# Mutating a minibinder against a CinA C-terminal domain-containing protein

The target was a CinA C-terminal domain-containing protein from unclassified Gammaproteobacteria.

Target sequence: MNEISQIIKKIKRLSESKKLMISSVESCTGGLISKLLTDFPGSSSFFDSAIVSYSNNSKIRLLNVSPNTLSAFGAVSDRVVIEMAENMIRISSCSIAIAVSGIMGPNSDDTDKPVGLVWICIMSSNGLCYTKSLNLKGSRKENREKTAHEGLTYLYDFLNQL

Starting binder: MEKLKIKLGKQLFDILTKEGIEVDEKELEKALKGMLKPGHTLHIPMKGKSLKAEIELKDEDNDKYVAPIEQDDKYATVSLKKKQ

Here is the predicted structure of the unmutated complex.
């Protein structure tokens, strides 16, 4: 059993026991976080929904992320992942939102930000949130997988400390 | 690390209170105790005046940390960074 599967089982157990519902808001991971969260039967007991907002326009249209925030800070920023998480909580039934945005490579996203930069936000429905960044060095595939792994680990850490 | 987070919470509470920002000290300590680690940032939704400050801390092993604090129109933001 791989490490991610163990993390998912722990997330499921903690979310069910604390009666928490989780949603994901993804960009660079393309749905991989939500796929992993739903790998086991019975995931509807703790998983509410996911939105994949891949383009900047979709972040505005689907998640109501501020156009000013996007233009000022770029899609791969703590400001944008906070807004993605805030808006996901408002439109869903989740208690906890995980949001990710990053540059997977091999090419940059036409900003001065490096390939491998990722921002992760874990936000509670009371508005309290935690952010971290990653500086990944792998292939596009490796960076997407590592982002999901780190995001799920961060989500587990949050649930475990409640 | 737990003693460091307690010290950080007390100093952060004092800074925010001195600036007239209403804050629940126990909720602040709970948030800091939870997940704040070096390299991570905590965002606490609260209204207040614009503020920038910095707290210097040491843990039980004498490792040095710095915690930049910012308040804007939505959040009090606390980062934790280990010093070289």
């Amino acid at each position: 059993m791989n490490e991610i599967s163990q993390i998912i089982k722990k997330i499921k157990r903690l979310s069910e026991s604390k009666k928490l519902m989780i949603s994901s808001v993804e960009s660079c991971t393309g749905g991989l976080i939500s796929k992993l969260l739903t790998d086991f039967p019975g995931s509807s007991s703790f998983f509410d929904s996911a939105i994949v907002s891949y383009s900047n326009n979709s972040k505005i249209r689907l998640l109501n992320v501020s156009p000013n925030t996007l233009s000022a800070f770029g899609a791969v920023s703590d400001r944008v992942v906070i807004e993605m998480a805030e808006n996901m909580i408002r439109i869903s039934s989740c208690s906890i939102a995980i949001a990710v945005s990053g540059i997977m490579g091999p090419n940059s996203d036409d900003t001065d930000k490096p390939v491998g930069l990722v921002w992760i936000c874990i936000m509670s429905s009371n508005g309290l949130c935690y952010t971290k960044s990653l500086n990944l060095k792998g292939s596009r595939k490796e960076n997407r997988e590592k982002t999901a792994h780190e995001g799920l680990t961060y989500l587990y850490d949050f649930l475990n400390q409640l | 690390m737990e003693k460091l987070k307690i010290k950080l919470g007390k100093q952060l509470f004092d800074i925010l209170t001195k600036e007239g920002i209403e804050v629940d000290e126990k909720e602040l300590e709970k948030a800091l105790k939870g997940m704040l680690k070096p390299g991570h940032t905590l965002h606490i939704p609260m209204k207040g005046k614009s503020l920038k400050a910095e707290i210097e801390l040491k843990d039980e092993d004498n490792d040095k940390y710095v915690a930049p604090i910012e308040q804007d129109d939505k959040y009090a933001t606390v980062s934790l960074k280990k010093k070289q």

All structures and binding changes here came from computational prediction, and none was measured.

## Step 1: p.His43Asp

His43, on the binder's first strand, packed against target Ile82, Cys129 and Thr131. It also hydrogen-bonded to Thr131 and paired its backbone with that of Cys129.

In the binder, p.His43Asp was expected to lower affinity sharply. No reliable bound structure emerged. Aspartate is short and charged, so it probably could not replace the ring's packing and was costly to bury beside Ile82.

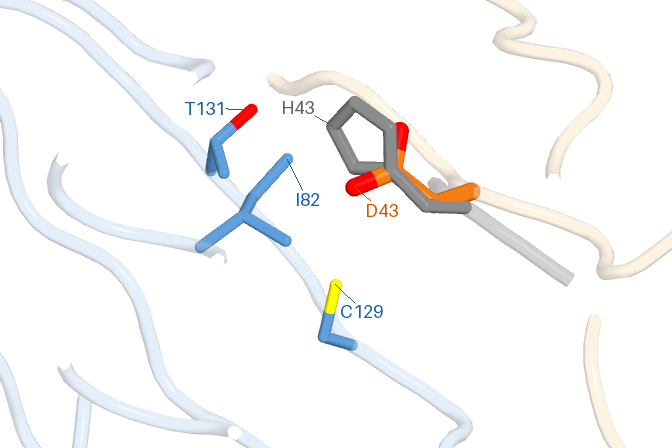
The p.His43Asp variant laid onto the earlier pose near target Ile82, Cys129 and Thr131, with the old side chain gray, the new one orange and target residues blue. Each close-up shows one of several predicted models, with close polar atoms joined by dashes; the text goes by what most predictions agree on, which may be fewer bonds.

## Step 2: p.Leu42Lys

The binder's neighboring Leu42 rested against target Tyr130.

Introducing p.Leu42Lys was predicted to reduce binding greatly, and the binder could not be placed with confidence. Leucine offers an aromatic ring a compact, greasy surface, whereas lysine's charged tip prefers water. That mismatch was the likely cause.

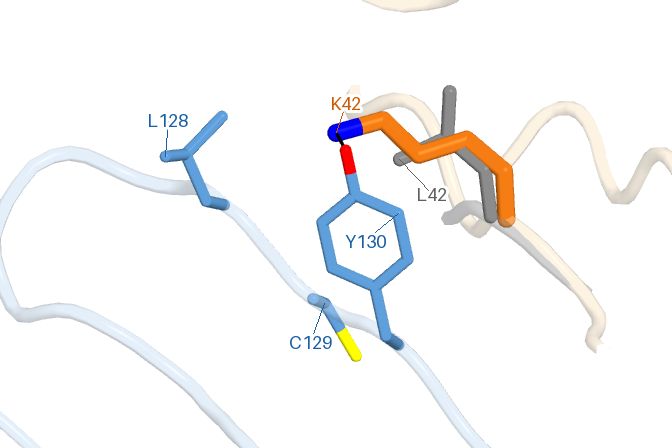
Close-up of p.Leu42Lys with target Leu128, Cys129 and Tyr130.

## Step 3: p.Gly34His + p.His40Ile + p.His43Tyr

In the binder's loop, Gly34 grazed target Gln161, and His40 lay against target Lys132 and Tyr154. The third mutation replaced the strand residue His43.

This triple substitution weakened modelled binding severely and left the pose uncertain. Tyrosine may have been too bulky at 43, or the loop may have needed glycine's flexibility, but the mutations' effects could not be separated.

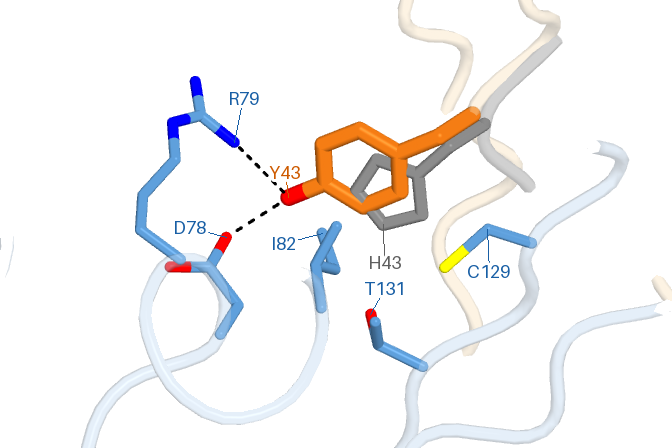
Close-up of p.His43Tyr with target Asp78, Arg79, Ile82, Cys129 and Thr131.

## Step 4: p.Met35Val

Binder Met35 reached from its loop to target Tyr130, Tyr154, Asp157 and Phe158.

When p.Met35Val was introduced into the baseline, the best design so far, predicted binding was essentially unchanged. Valine touched the same residues, suggesting that a smaller hydrophobic side chain could also serve this largely aromatic patch. The baseline kept methionine.

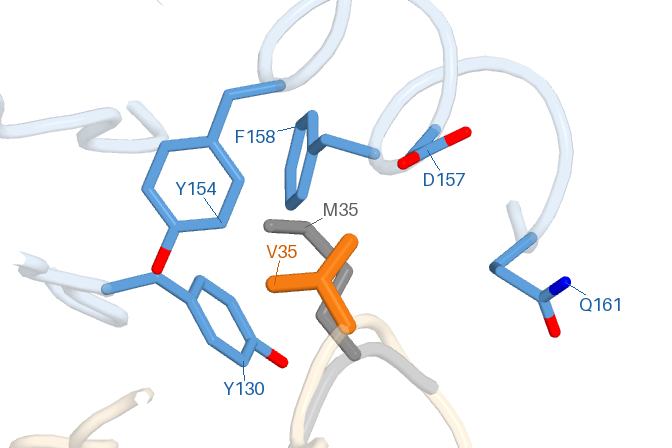
Close-up of p.Met35Val with target Tyr130, Tyr154, Asp157, Phe158 and Gln161.

## Step 5: p.Gly39Asp + p.Leu42Arg

Gly39, in the binder's loop, only brushed target Lys132, while Leu42 packed against target Tyr130.

Together, p.Gly39Asp + p.Leu42Arg were expected to lower affinity steeply. The complex had no dependable pose. Arginine at 42 plausibly met the same difficulty as lysine, although the loss of Gly39 may also have contributed.

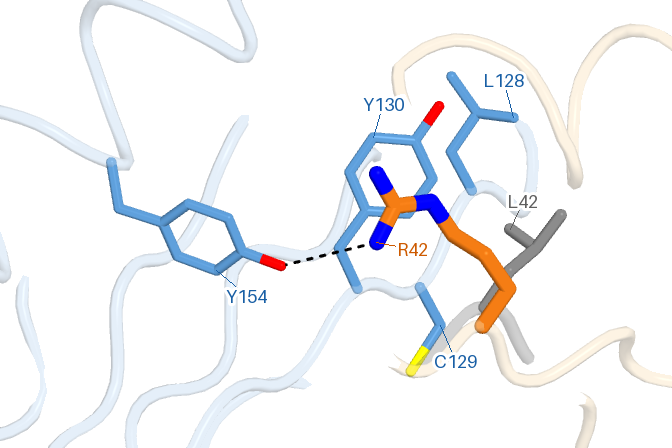
Close-up of p.Leu42Arg with target Leu128, Cys129, Tyr130 and Tyr154.

## Step 6: p.Ala31Met + p.His40Ile + p.His43Met

Ala31, on the binder's second helix, lightly touched target Leu128 and Tyr130. His40 contacted target Lys132 and Tyr154, and His43 sat over target Ile82, Cys129 and Thr131.

Introducing these mutations was predicted to reduce binding, and the docking was uncertain. Methionine lacks histidine's ring and polar nitrogens, which may have mattered at 43, but no single mutation could be blamed.

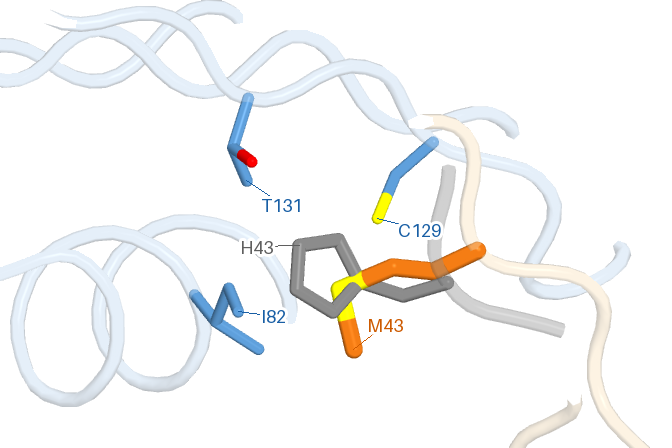
Close-up of p.His43Met with target Ile82, Cys129 and Thr131.

## Step 7: p.Leu42Asn

This mutation exchanged binder Leu42, the partner of target Tyr130, for a neutral, polar residue of similar size.

The substitution weakened computed binding and gave no trustworthy pose. Charge alone therefore seemed an incomplete explanation for the earlier losses. Lysine, arginine and asparagine all put polar groups where the target apparently preferred hydrocarbon.

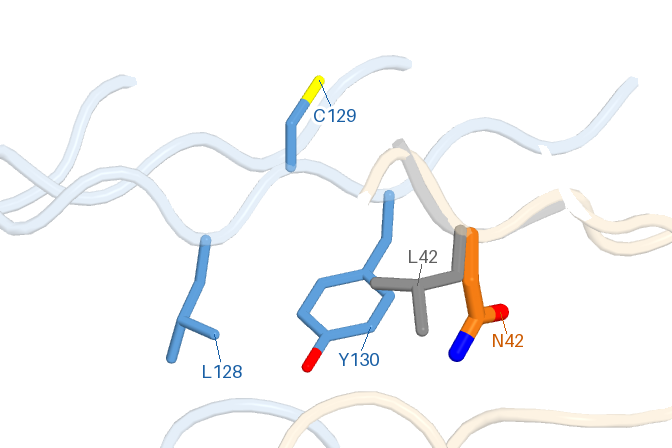
Close-up of p.Leu42Asn with target Leu128, Cys129 and Tyr130.

## Step 8: p.His40Val

Binder His40, just before the first strand, packed against target Lys132 and Tyr154.

When p.His40Val was introduced, predicted binding improved, and the variant became the baseline. Valine kept Tyr154 and traded Lys132 for Tyr130. A compact nonpolar group probably suited these tyrosines, and valine's preference for an extended backbone may have steadied the adjoining strand. The gain also cautioned against blaming the similar p.His40Ile for steps 3 and 6.

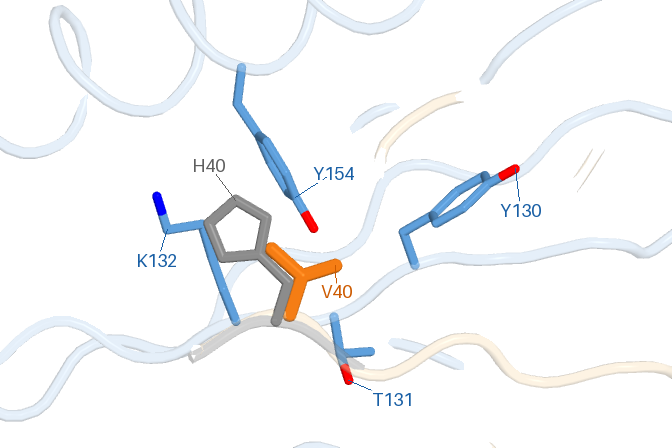
Close-up of p.His40Val with target Tyr130, Thr131, Lys132 and Tyr154.

## Step 9: p.Ala31Ile + p.Tyr75Gly

In the new baseline, binder Ala31 packed against target Leu128 and made a backbone hydrogen bond to target Tyr130. Tyr75, on the binder's fourth strand, leaned on target Ile82 and hydrogen-bonded to target Glu86.

The pair was expected to leave affinity about the same, and it was not carried forward. Ile31 only skimmed Leu128, and Gly75 made no lasting contact. Binder Met35 gained Leu128 but lost Tyr154, while His43 lost its hold on Thr131. The contacts did not explain why so much loss was tolerated, but Tyr75 appeared dispensable in this combination.

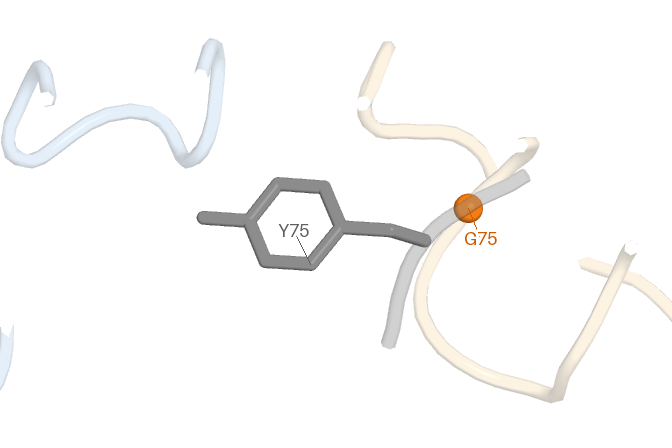
Close-up of p.Tyr75Gly, with the old binder laid onto the new pose and no target residue near enough to draw.

## Step 10: p.Lys74Tyr + p.Tyr75Asn

Binder Lys74, in a loop, formed a salt bridge with target Glu86, beside Tyr75's contacts with target Ile82 and Glu86.

Introducing p.Lys74Tyr + p.Tyr75Asn was predicted to reduce binding drastically, leaving no credible pose. Since removing Tyr75 had been tolerated, the lost salt bridge was a reasonable suspect. However, neither mutation was tested alone, and losing both links to Glu86 might have been what mattered.

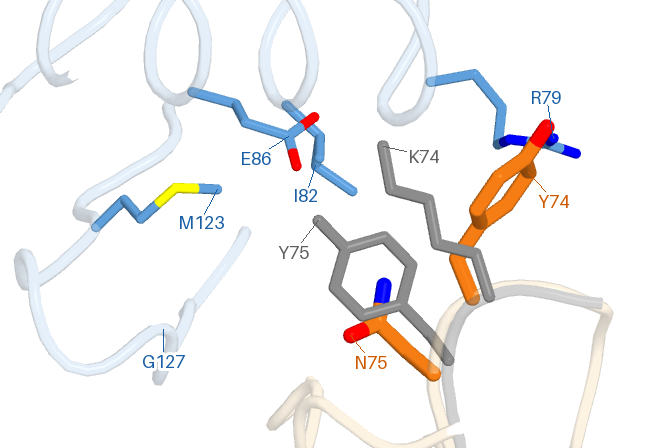
Close-up of p.Lys74Tyr + p.Tyr75Asn with target Arg79, Ile82, Glu86, Met123 and Gly127.

## Step 11: p.Asp14Glu + p.Met46Leu + p.Ala53Lys

Binder Asp14 lay on the first helix, Met46 in a loop and Ala53 on the second strand. None had a persistent contact with the target.

This set strengthened modelled binding and entered the baseline. The new residues also stayed clear of the target. Elsewhere, binder Ala31 and His43 gained packing against target Tyr130, while Val40's contact and Ala31's hydrogen bond with it disappeared. An indirect effect on the fold was plausible, since glutamate favors helices more than aspartate does, but no individual mutation could take the credit.

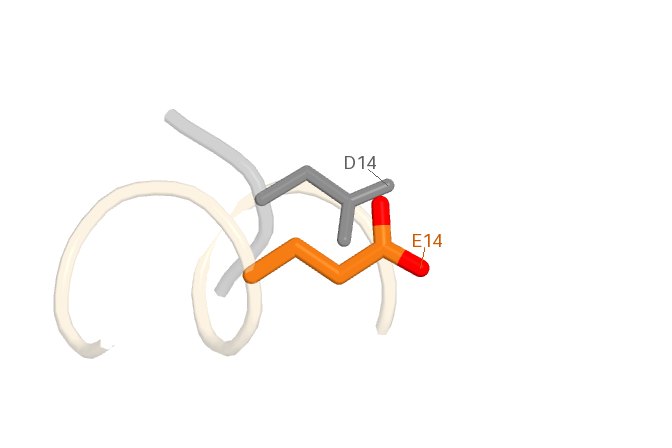
Close-up of p.Asp14Glu, with no target residue near enough to draw.

## Step 12: p.Lys30Gln

Lys30, on the binder's second helix, made only glancing contact with Gln161 and Leu162 at the target's C-terminus.

When p.Lys30Gln was introduced, predicted binding fell sharply, so lysine stayed. Glutamine did form a hydrogen bond to the backbone of Gln161, and the contacts did not account for the loss. Perhaps lysine's charge had complemented the target's terminal carboxylate or supported the binder's own helix.

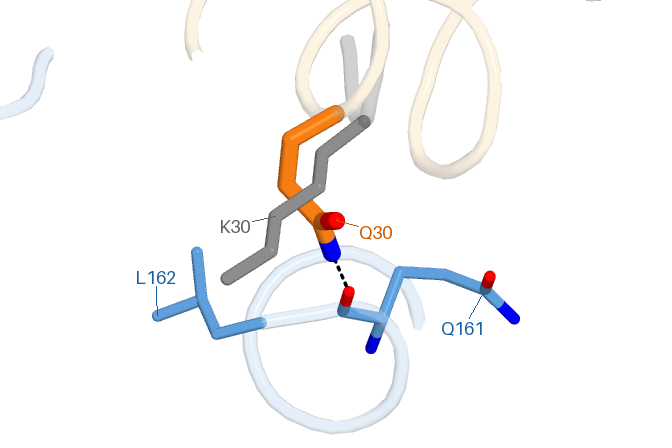
Close-up of p.Lys30Gln with target Gln161 and Leu162.

## Step 13: p.Ala31Ile + p.Thr41Ser

Binder Ala31 now packed against target Tyr130, and Thr41, on the first strand, paired its backbone with that of target Thr131.

These mutations were expected to leave affinity intact, and they were not adopted. Both contacts survived, while binder Met35 picked up target Asp157 and Val40 picked up target Lys132. Serine was probably tolerated because the hydrogen bond used main-chain atoms, which it shares with threonine.

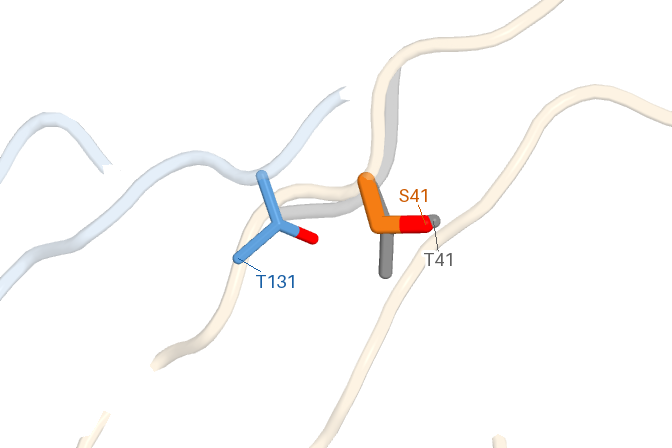
Close-up of p.Thr41Ser with target Thr131.

## Step 14: p.Ile15Leu + p.Ala76Ile

Neither Ile15, on the binder's first helix, nor Ala76, on its fourth strand, touched the target consistently.

Introducing p.Ile15Leu + p.Ala76Ile was predicted to raise binding, and both joined the baseline. Neither new residue engaged the target. Binder Lys30 now packed against target Leu162, and Ala31 shifted its packing from target Tyr130 to Leu128 while regaining its backbone hydrogen bond to Tyr130. Leucine suits helices and isoleucine suits strands, so the pair may have stabilized the fold.

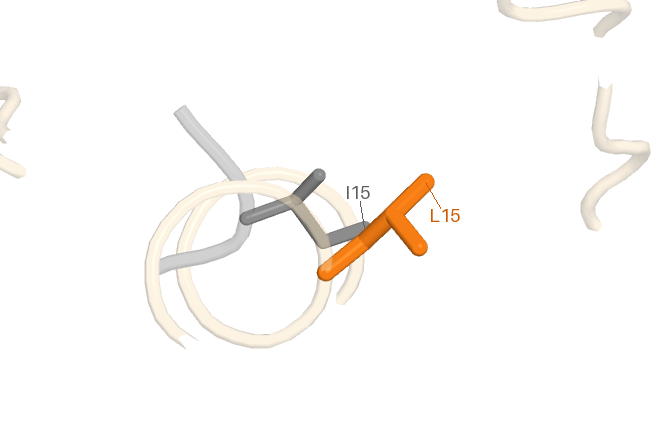
Close-up of p.Ile15Leu, with no target residue near enough to draw.

## Step 15: p.Pro68Ile + p.Asp72Val

Both positions lay on the binder's third strand. Pro68 had no stable target contact, while Asp72 formed a salt bridge with target Arg79.

This double substitution strengthened computed binding and was kept. Ile68 remained off the interface, and Val72 only brushed Arg79, so the contacts did not explain the gain. Isoleucine and valine favor strands much more than proline and aspartate do, and a firmer sheet may have outweighed the lost salt bridge.

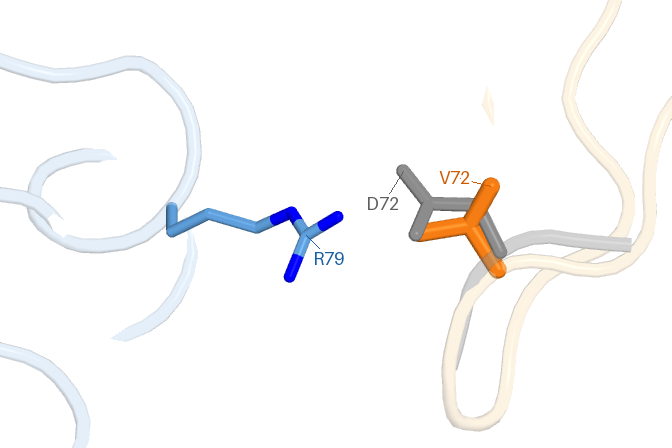
Close-up of p.Asp72Val with target Arg79.

## The resulting design

The best design combined the mutations from steps 8, 11, 14 and 15. Its predicted binding was far better than that of the starting binder, and its interface was modelled with confidence.

Final binder: MEKLKIKLGKQLFELLTKEGIEVDEKELEKALKGMLKPGVTLHIPLKGKSLKKEIELKDEDNDKYVAIIEQVDKYITVSLKKKQ

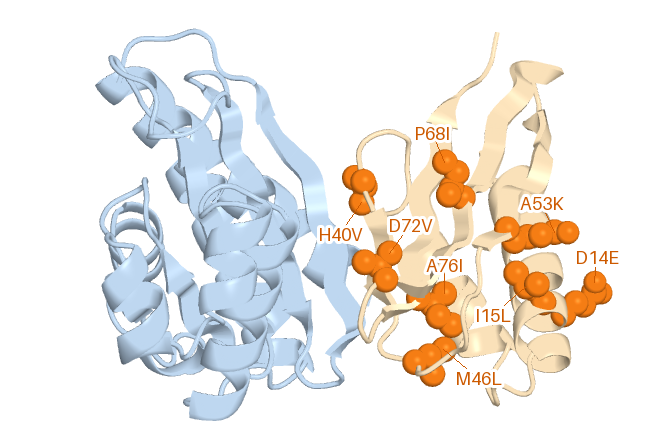
The whole final complex, with the target pale blue, the binder pale orange and the side chains that differ from the start as orange spheres.

## What the predictions favored

The predictions favored a binder strand paired with the target's strand, through the backbones of binder Thr41 and His43 and target Thr131 and Cys129. Serine could serve at binder position 41, but every variant replacing His43 fared worse.

Nonpolar side chains suited the adjoining surface. Binder Leu42, Ile44, Pro45 and Ala31 covered target Leu128, with Leu42 also meeting Tyr130. Valine at 40 and methionine or valine at 35 fitted against target Tyr130 and Tyr154, with position 35 reaching Phe158 as well.

At the edges, the predictions favored retaining binder Lys30 near the target's C-terminus and, less certainly, Lys74 opposite target Glu86. Binder Tyr75 and the salt bridge to target Arg79 appeared more negotiable. Away from the interface, residues suited to their helix or strand accompanied the gains. The clearest choices to avoid were polar or charged residues at binder position 42, aspartate at 43 and glutamine at 30.